Target, large ribosomal subunit protein uL24: MAVLHYKKGDEVVVLSGKDKGRHGKIQKVLPKDNAVVIEGINLAKKHAKPTKANPQGGVIDKSLPMDISKVMVICSGCNKPTRIRRDRAVDGALVRICRHCGRTLD

Starting nanobody, numbered sequentially along the chain: EVQLQESGGGLVQAGGSLRLSCAASGSINELNVMGWYRQAPGKQREVVAVIFGDGWANYVDSVKGRFTISRDNAKNTVYLQMNSLKPEDTAVYYCNVMSILNLDREEWGKGTLVTVSS

A model of the two together, with the target as the first chain:
């Protein structure tokens, strides 16, 4: 499944919608929803209930899930947005390969 | 098809500065990722800096704190300010542009030579 090509901590660029052209870091991968949550992207207002840590509560910004078709990973090796290919490393482990430069991601 | 023209290269002593410019023949917007790459003799081309449409930039570790990439979309131009130059920065520097919507369409400039003497 294509969503399994993405990991928490990946840098991504947004391809469409209100945040198109912006970048962000994946905070969470949601395989069942075919989606990711990206820090500072797809923000919506949410009312936070009072807690002992935040007794006043208030309105906060929350990054909502975004379909993986709307994002693309940024290769840490060549610093370009890229599609990902999975392959087997020399030791047999599955790794993610940048289709642009051929380096392993991670 | 976008054509890219680099300028600003030359000979400079170590510790000096240069500013590279790259003018694009077409419109540049938030969907374009632009960058500077370099190739020293006998070595593979390597990334130097990349700038995204939102102004986020990333640098190879060896230039962090010394080089600054910037872009001026109104002038269809990307810049590389190179400070505290070292002899190991000697290379041909290439400008690059791509669209995040079509990664197969990547354009390169012809390059500008930077020579840093010790």
């Amino acid at each position: 499944m294509a969503v399994l090509h993405y990991k928490k901590g990946d840098e991504v660029v947004v391809l469409s919608g209100k945040d198109k052209g912006r970048h962000g870091k994946i905070q969470k991968v949601l395989p069942k929803d075919n989606a990711v949550v990206i820090e500072g992207i797809n923000l919506a207002k949410k009312h936070a209930k009072p807690t002992k840590a935040n007794p006043q509560g208030g309105v906060i910004d929350k990054s909502l899930p975004m379909d993986i078709s709307k994002v693309m990973v940024i290769c840490s090796g060549c610093n370009k947005p890229t599609r990902i290919r999975r392959d087997r490393a020399v030791d047999g482990a599955l790794v993610r390969i940048c289709r642009h430069c051929g380096r392993t991601l991670d | 098809e976008v054509q890219l023209q680099e300028s600003g290269g030359g000979l400079v002593q170590a510790g000096g500065s240069l500013r590279l410019s790259c003018a694009a023949s077409g419109s540049i917007n938030e969907l374009n990722v632009m960058g500077w790459y370099r190739q020293a003799p006998g070595k593979q081309r390597e990334v130097v800096a990349v700038i995204f449409g939102d102004g986020w930039a990333n640098y190879v570790d060896s230039v962090k704190g010394r080089f600054t990439i910037s872009r001026d979309n109104a002038k269809n131009t990307v810049y590389l300010q190179m400070n505290s130059l070292k002899p190991e920065d000697t290379a041909v520097y290439y400008c690059n542009v791509m669209s995040i919507l079509n990664l197969d369409r990547e354009e390169w400039g012809k390059g500008t030579l930077v020579t840093v003497s010790s």

All structures and outcomes here were computed, and none was measured experimentally.

## Variant 1

G53L/D54E ranked far lower than the starting design, which remained the incumbent. In binder CDR2, G53 had grazed target G21, while D54 had rested against target R22 and hydrogen-bonded to H23. The variant could not be placed reliably, so crowding by the larger side chains was only a possible explanation.

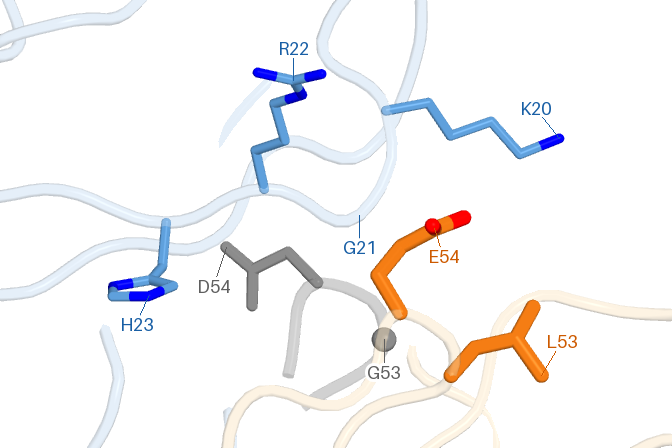
G53L/D54E near target G21, R22 and H23, with old side chains gray, new ones orange and target residues blue. Dashes in these pictures mark polar contacts in a single prediction; a bond that most other predictions lack is treated as absent in the text.

## Variant 2

V50T/F52Y ranked higher and became the incumbent. In CDR2, T50 stayed against target N79. Y52 kept the ring's contacts with target V13, I74 and P81 and added a hydrogen bond to the N79 backbone, while binder N58 lost its bond to N79. Hydroxyl groups may suit this polar edge of a hydrophobic patch, but neither change was tested alone.

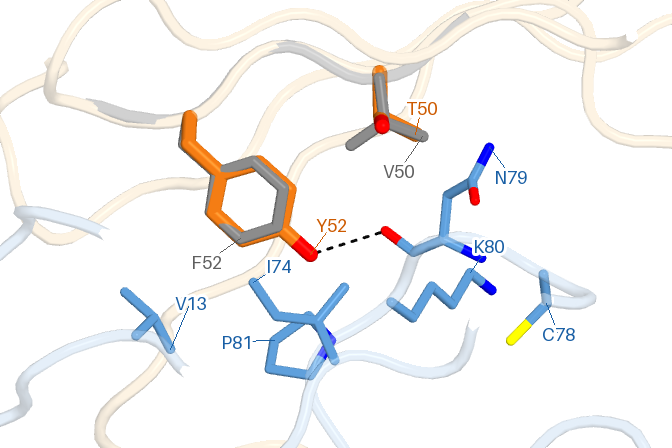
V50T/F52Y with target V13, I74, N79 and P81.

## Variant 3

E30D/W56K ranked lower and was dropped. In CDR1, E30 had lain against target K20 and G21, whereas the shorter D30 hardly reached G21. In CDR2, W56 had covered target E11, H23 and I74, but lysine retained only H23. Losing either the broad ring or the reach at position 30 could have been responsible.

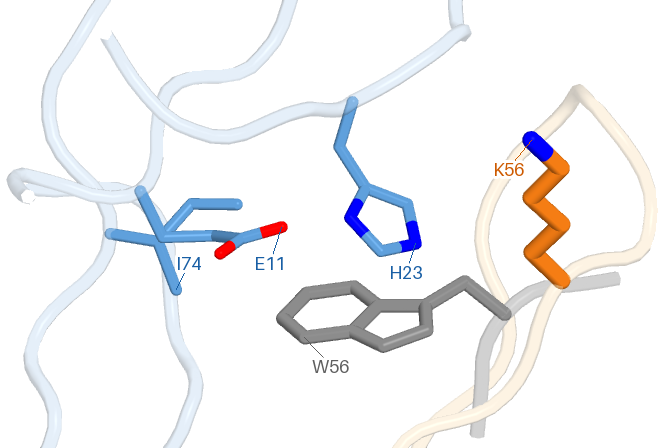
W56K beside target E11, H23 and I74.

## Variant 4

L31S/I100W ranked far below the incumbent. L31 in CDR1 had leaned on target K20, and I100 in CDR3 on target V13 and L15. No dependable complex emerged to show whether the small polar serine, the bulky tryptophan or both caused the drop.

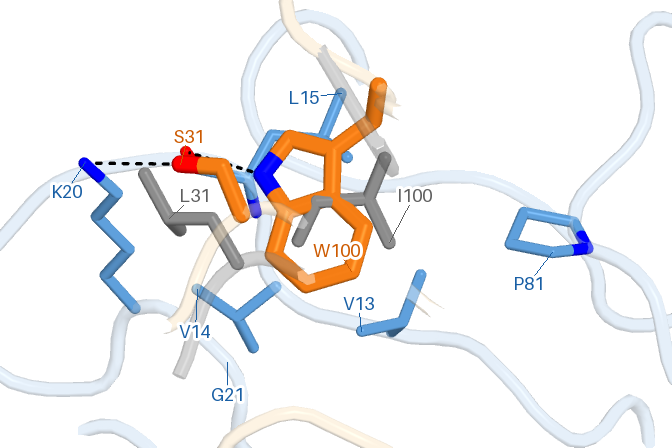
L31S/I100W near target V13, L15 and K20.

## Variant 5

Y52F/I100G ranked about level, and the incumbent stayed. F52 held target V13, I74 and P81 without the bond to N79, and G100 gave up target V13 and L15. Binder D54 also lost contacts with target R22 and H23. Gains elsewhere may have compensated, including binder L31 against target L15 and a hydrogen bond from framework Y37 to the target C78 backbone.

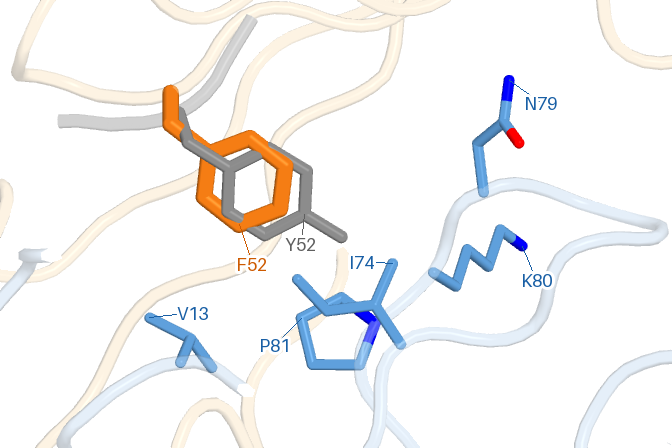
Y52F with target V13, I74, N79 and P81.

## Variant 6

With L31Y/I100V, the design ranked far lower and was discarded. The binder had no trustworthy placement, so the former contacts with target K20, V13 and L15 could not be followed. Since even glycine at 100 had been tolerated in variant 5, the bulkier ring at 31 seemed the likelier cause.

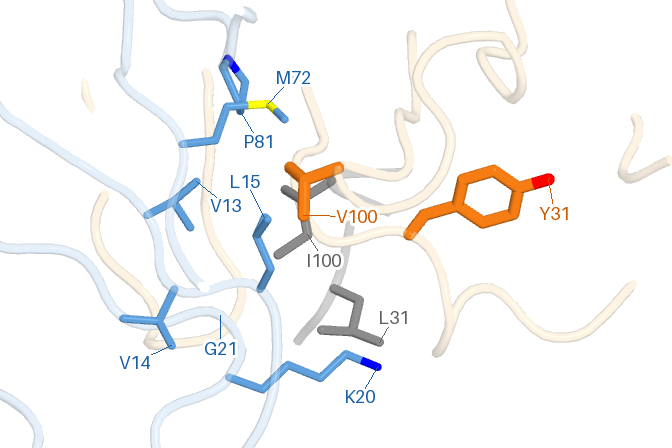
L31Y/I100V near target V13, L15 and K20.

## Variant 7

V33W/D54L ranked lower than the incumbent. In CDR1, V33 had touched only target P81; tryptophan also reached V13 and I74 and hydrogen-bonded to the N79 backbone. Binder Y52 lost that same bond and its contacts with target I74 and P81, suggesting that the rings competed for one site. L54 also gave up aspartate's hold on target R22 and H23.

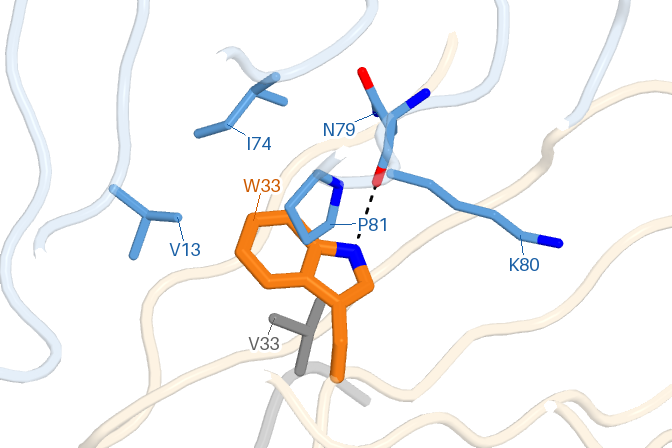
V33W with target V13, I74, N79 and P81.

## Variant 8

E30Q/E106Y ranked lower and was set aside. Q30 exchanged packing against target K20 and G21 for a hydrogen bond to the K20 backbone. In CDR3, Y106 lost the salt bridge to target K80 and found no lasting replacement. Each change removed a negative charge near a lysine, which may have contributed.

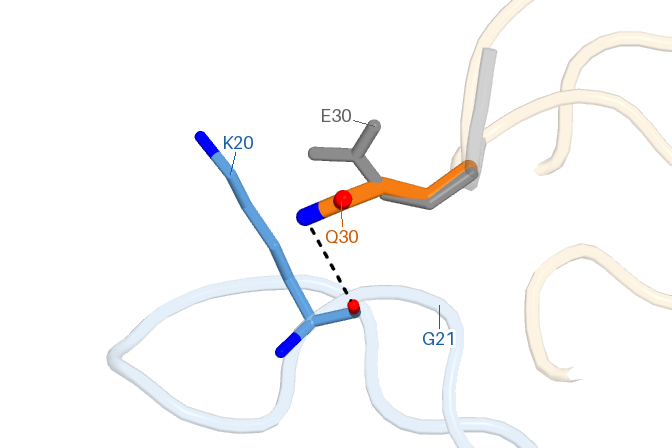
E30Q beside target K20 and G21.

## Variant 9

L31F/Y52R fell far below the incumbent in rank. Its placement was too uncertain to interpret. Arginine brought a charge to the position facing hydrophobic target V13, I74 and P81, and phenylalanine added bulk beside target K20. Either could have disrupted the fit.

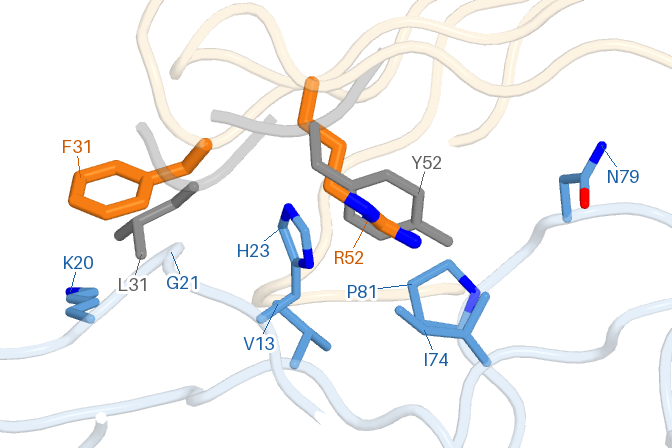
L31F/Y52R near target V13, K20, I74 and P81.

## Variant 10

Y52F/M98L left the ranking essentially unchanged and was not kept. F52 again preserved the ring contacts without the bond to target N79. In CDR3, L98 touched target P81 as well as K80, and framework Y37 gained a hydrogen bond to K80. Together with variant 5, this suggested that the ring at 52 mattered more than its hydroxyl.

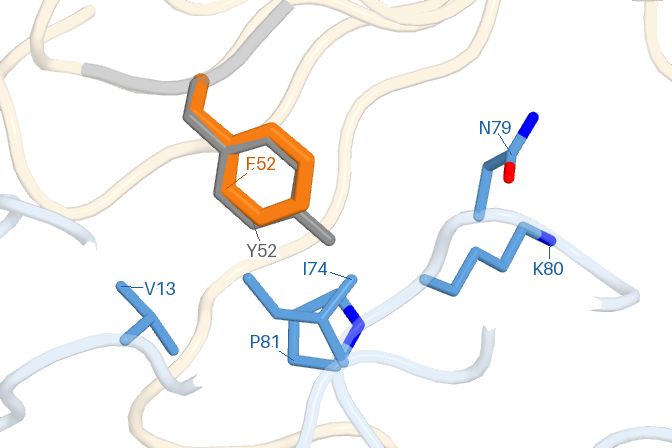
Y52F beside target V13, I74, N79 and P81.

## Variant 11

Y52D/L103S ranked far lower than the incumbent. Y52 had covered target V13, I74 and P81, and L103 in CDR3 had lain across target M72, P81 and T82. Short polar side chains would probably cover this largely nonpolar surface poorly, although no reliable structure confirmed it.

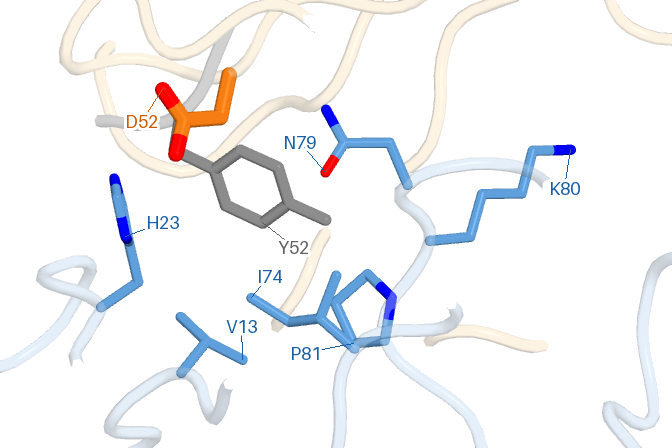
Y52D near target V13, I74 and P81.

## Variant 12

For D54P/L101E the rank was far lower, and the incumbent stood. Proline removed the side chain that had bonded to target H23 and may have distorted CDR2. Glutamate put a charge where CDR3 had met target L15. Without a credible complex, both explanations remained tentative.

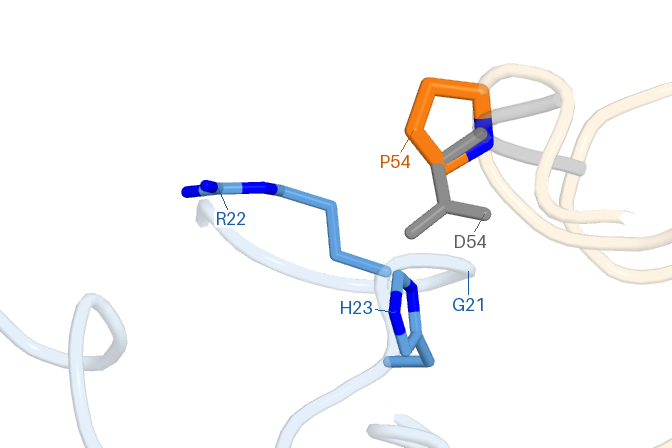
D54P laid onto the incumbent's pose, near target G21, R22 and H23.

## Variant 13

G53S/N96W ranked on a par with the incumbent, which was retained. S53 made no persistent contact, while W96 in CDR3 reached target K80, which asparagine had not. Binder E30 gained a salt bridge to target K20, but framework Y37 lost its contact with target K80. Such gains and losses may have cancelled.

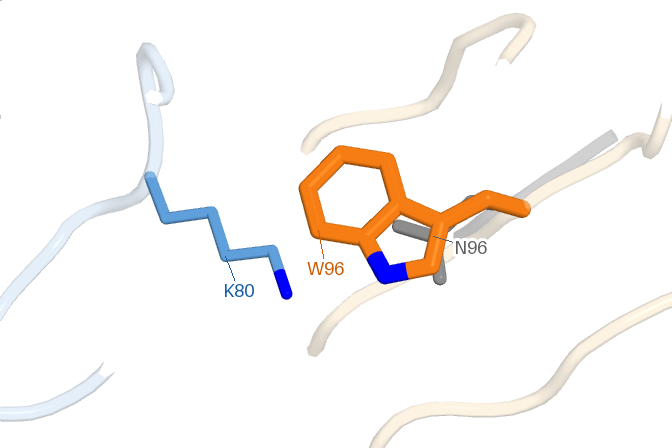
N96W beside target K80.

## Variant 14

D54F/E106S ranked about the same and was not adopted. F54 lay against target G21 and R22 without the hydrogen bonds to H23, and S106 lost the salt bridge to target K80. Neither polar interaction appeared indispensable, though the new ring may have offset their loss.

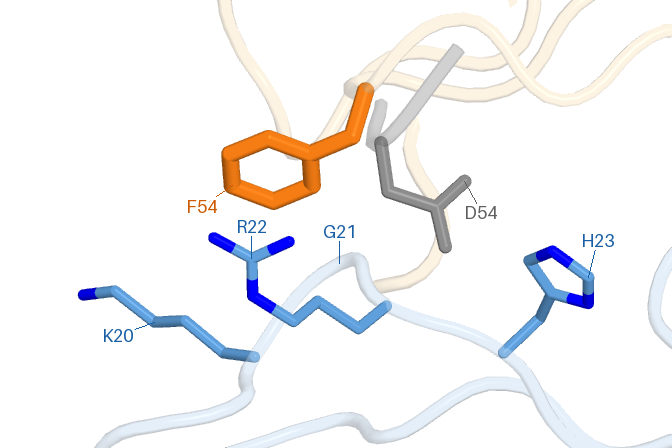
D54F with target G21, R22 and H23.

## Variant 15

W56S/L103K ranked far lower and was rejected. Serine removed the ring that had spanned target E11, H23 and I74. Lysine placed a positive charge near hydrophobic target M72 and P81, and close to R83. Both were plausible penalties, but the predicted arrangement was unreliable.

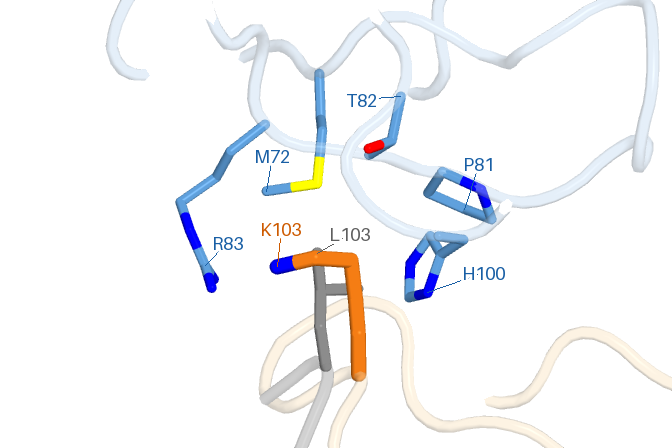
L103K near target M72, P81, T82 and R83.

## Variant 16

N58R/L103I ranked higher and replaced the incumbent. In CDR2, R58 rested on target N79 as asparagine had. I103 kept target M72, P81 and T82 and also reached R83. The differently branched side chain may have fitted that surface better, but its effect could not be separated from that of R58.

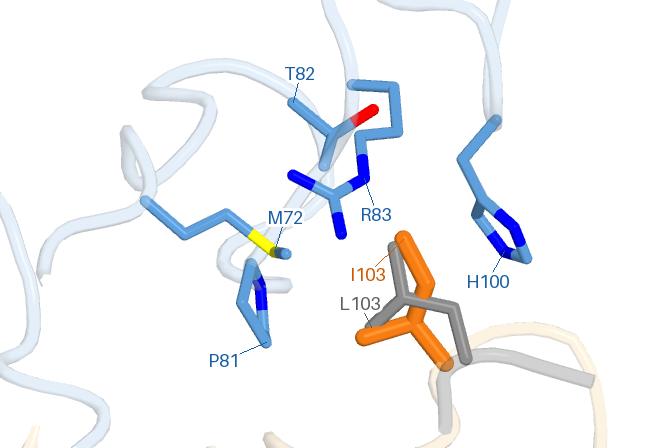
L103I with target M72, P81, T82 and R83.

## Variant 17

D54L/Y59G roughly matched the new incumbent in rank without displacing it. L54 touched target G21 and R22 but lost the hydrogen bonds to H23, while binder W56 gained one to H23, perhaps compensating. Y59 in CDR2 had only brushed target N79, so glycine had little contact to lose. Tolerance of D54L here pointed toward V33W as the problem in variant 7.

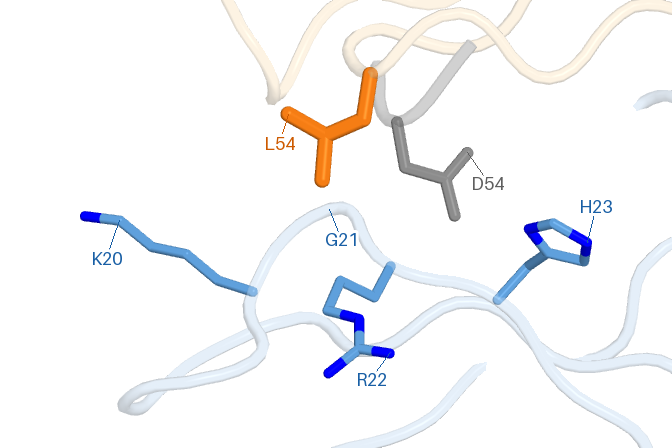
D54L beside target G21, R22 and H23.

## Variant 18

Y59D/M98Y ranked higher and was carried forward. D59 had no sustained target contact, and Y98 lay on target K80 and P81, as methionine had in the incumbent. Binder T50 gained a hydrogen bond to target N79. However, binder V33 lost target P81, Y37 lost K80, and D54 lost its bond to the H23 side chain. These contacts did not clearly explain the gain.

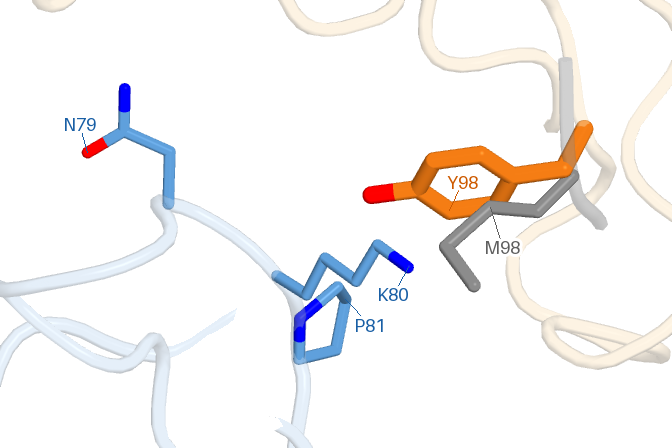
M98Y with target N79, K80 and P81.

## Final design

The best design carried V50T/F52Y/N58R/Y59D/M98Y/L103I. It ranked far higher than the start, and its interface was predicted with confidence.

Final sequence: EVQLQESGGGLVQAGGSLRLSCAASGSINELNVMGWYRQAPGKQREVVATIYGDGWARDVDSVKGRFTISRDNAKNTVYLQMNSLKPEDTAVYYCNVYSILNIDREEWGKGTLVTVSS

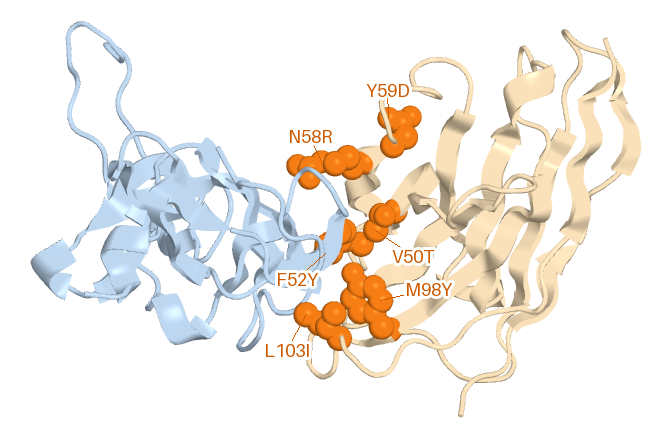
The whole final complex, with the target pale blue, the binder pale orange and the side chains changed from the start as orange spheres.

## What the predictions favored

The predictions favored an aromatic ring at binder position 52, covering target V13, I74 and P81. Around it sat W56 against target H23 and I74, a branched hydrophobic residue at 103 against target M72 and P81, and L31 against target K20. Because changes always came in pairs, these preferences were inferred.

At the polar edge, binder T50 and Y52 hydrogen-bonded to target N79. In the final model, R58 bonded to the target C75 backbone and Y98 covered target K80 and P81. Acidic residues remained at binder 30 and 106, near target K20 and K80. Positions 54, 100 and 106 each tolerated a very different side chain in at least one pairing.

The predictions argued against charged residues at 52, serine or lysine at 56 or 103, replacing L31 with serine or an aromatic residue, and a large ring at 33 competing with Y52. The pairs G53L/D54E, D54P/L101E and E30Q/E106Y were also disfavored. Overall, they favored keeping the hydrophobic patch covered, with more freedom in the polar contacts around it.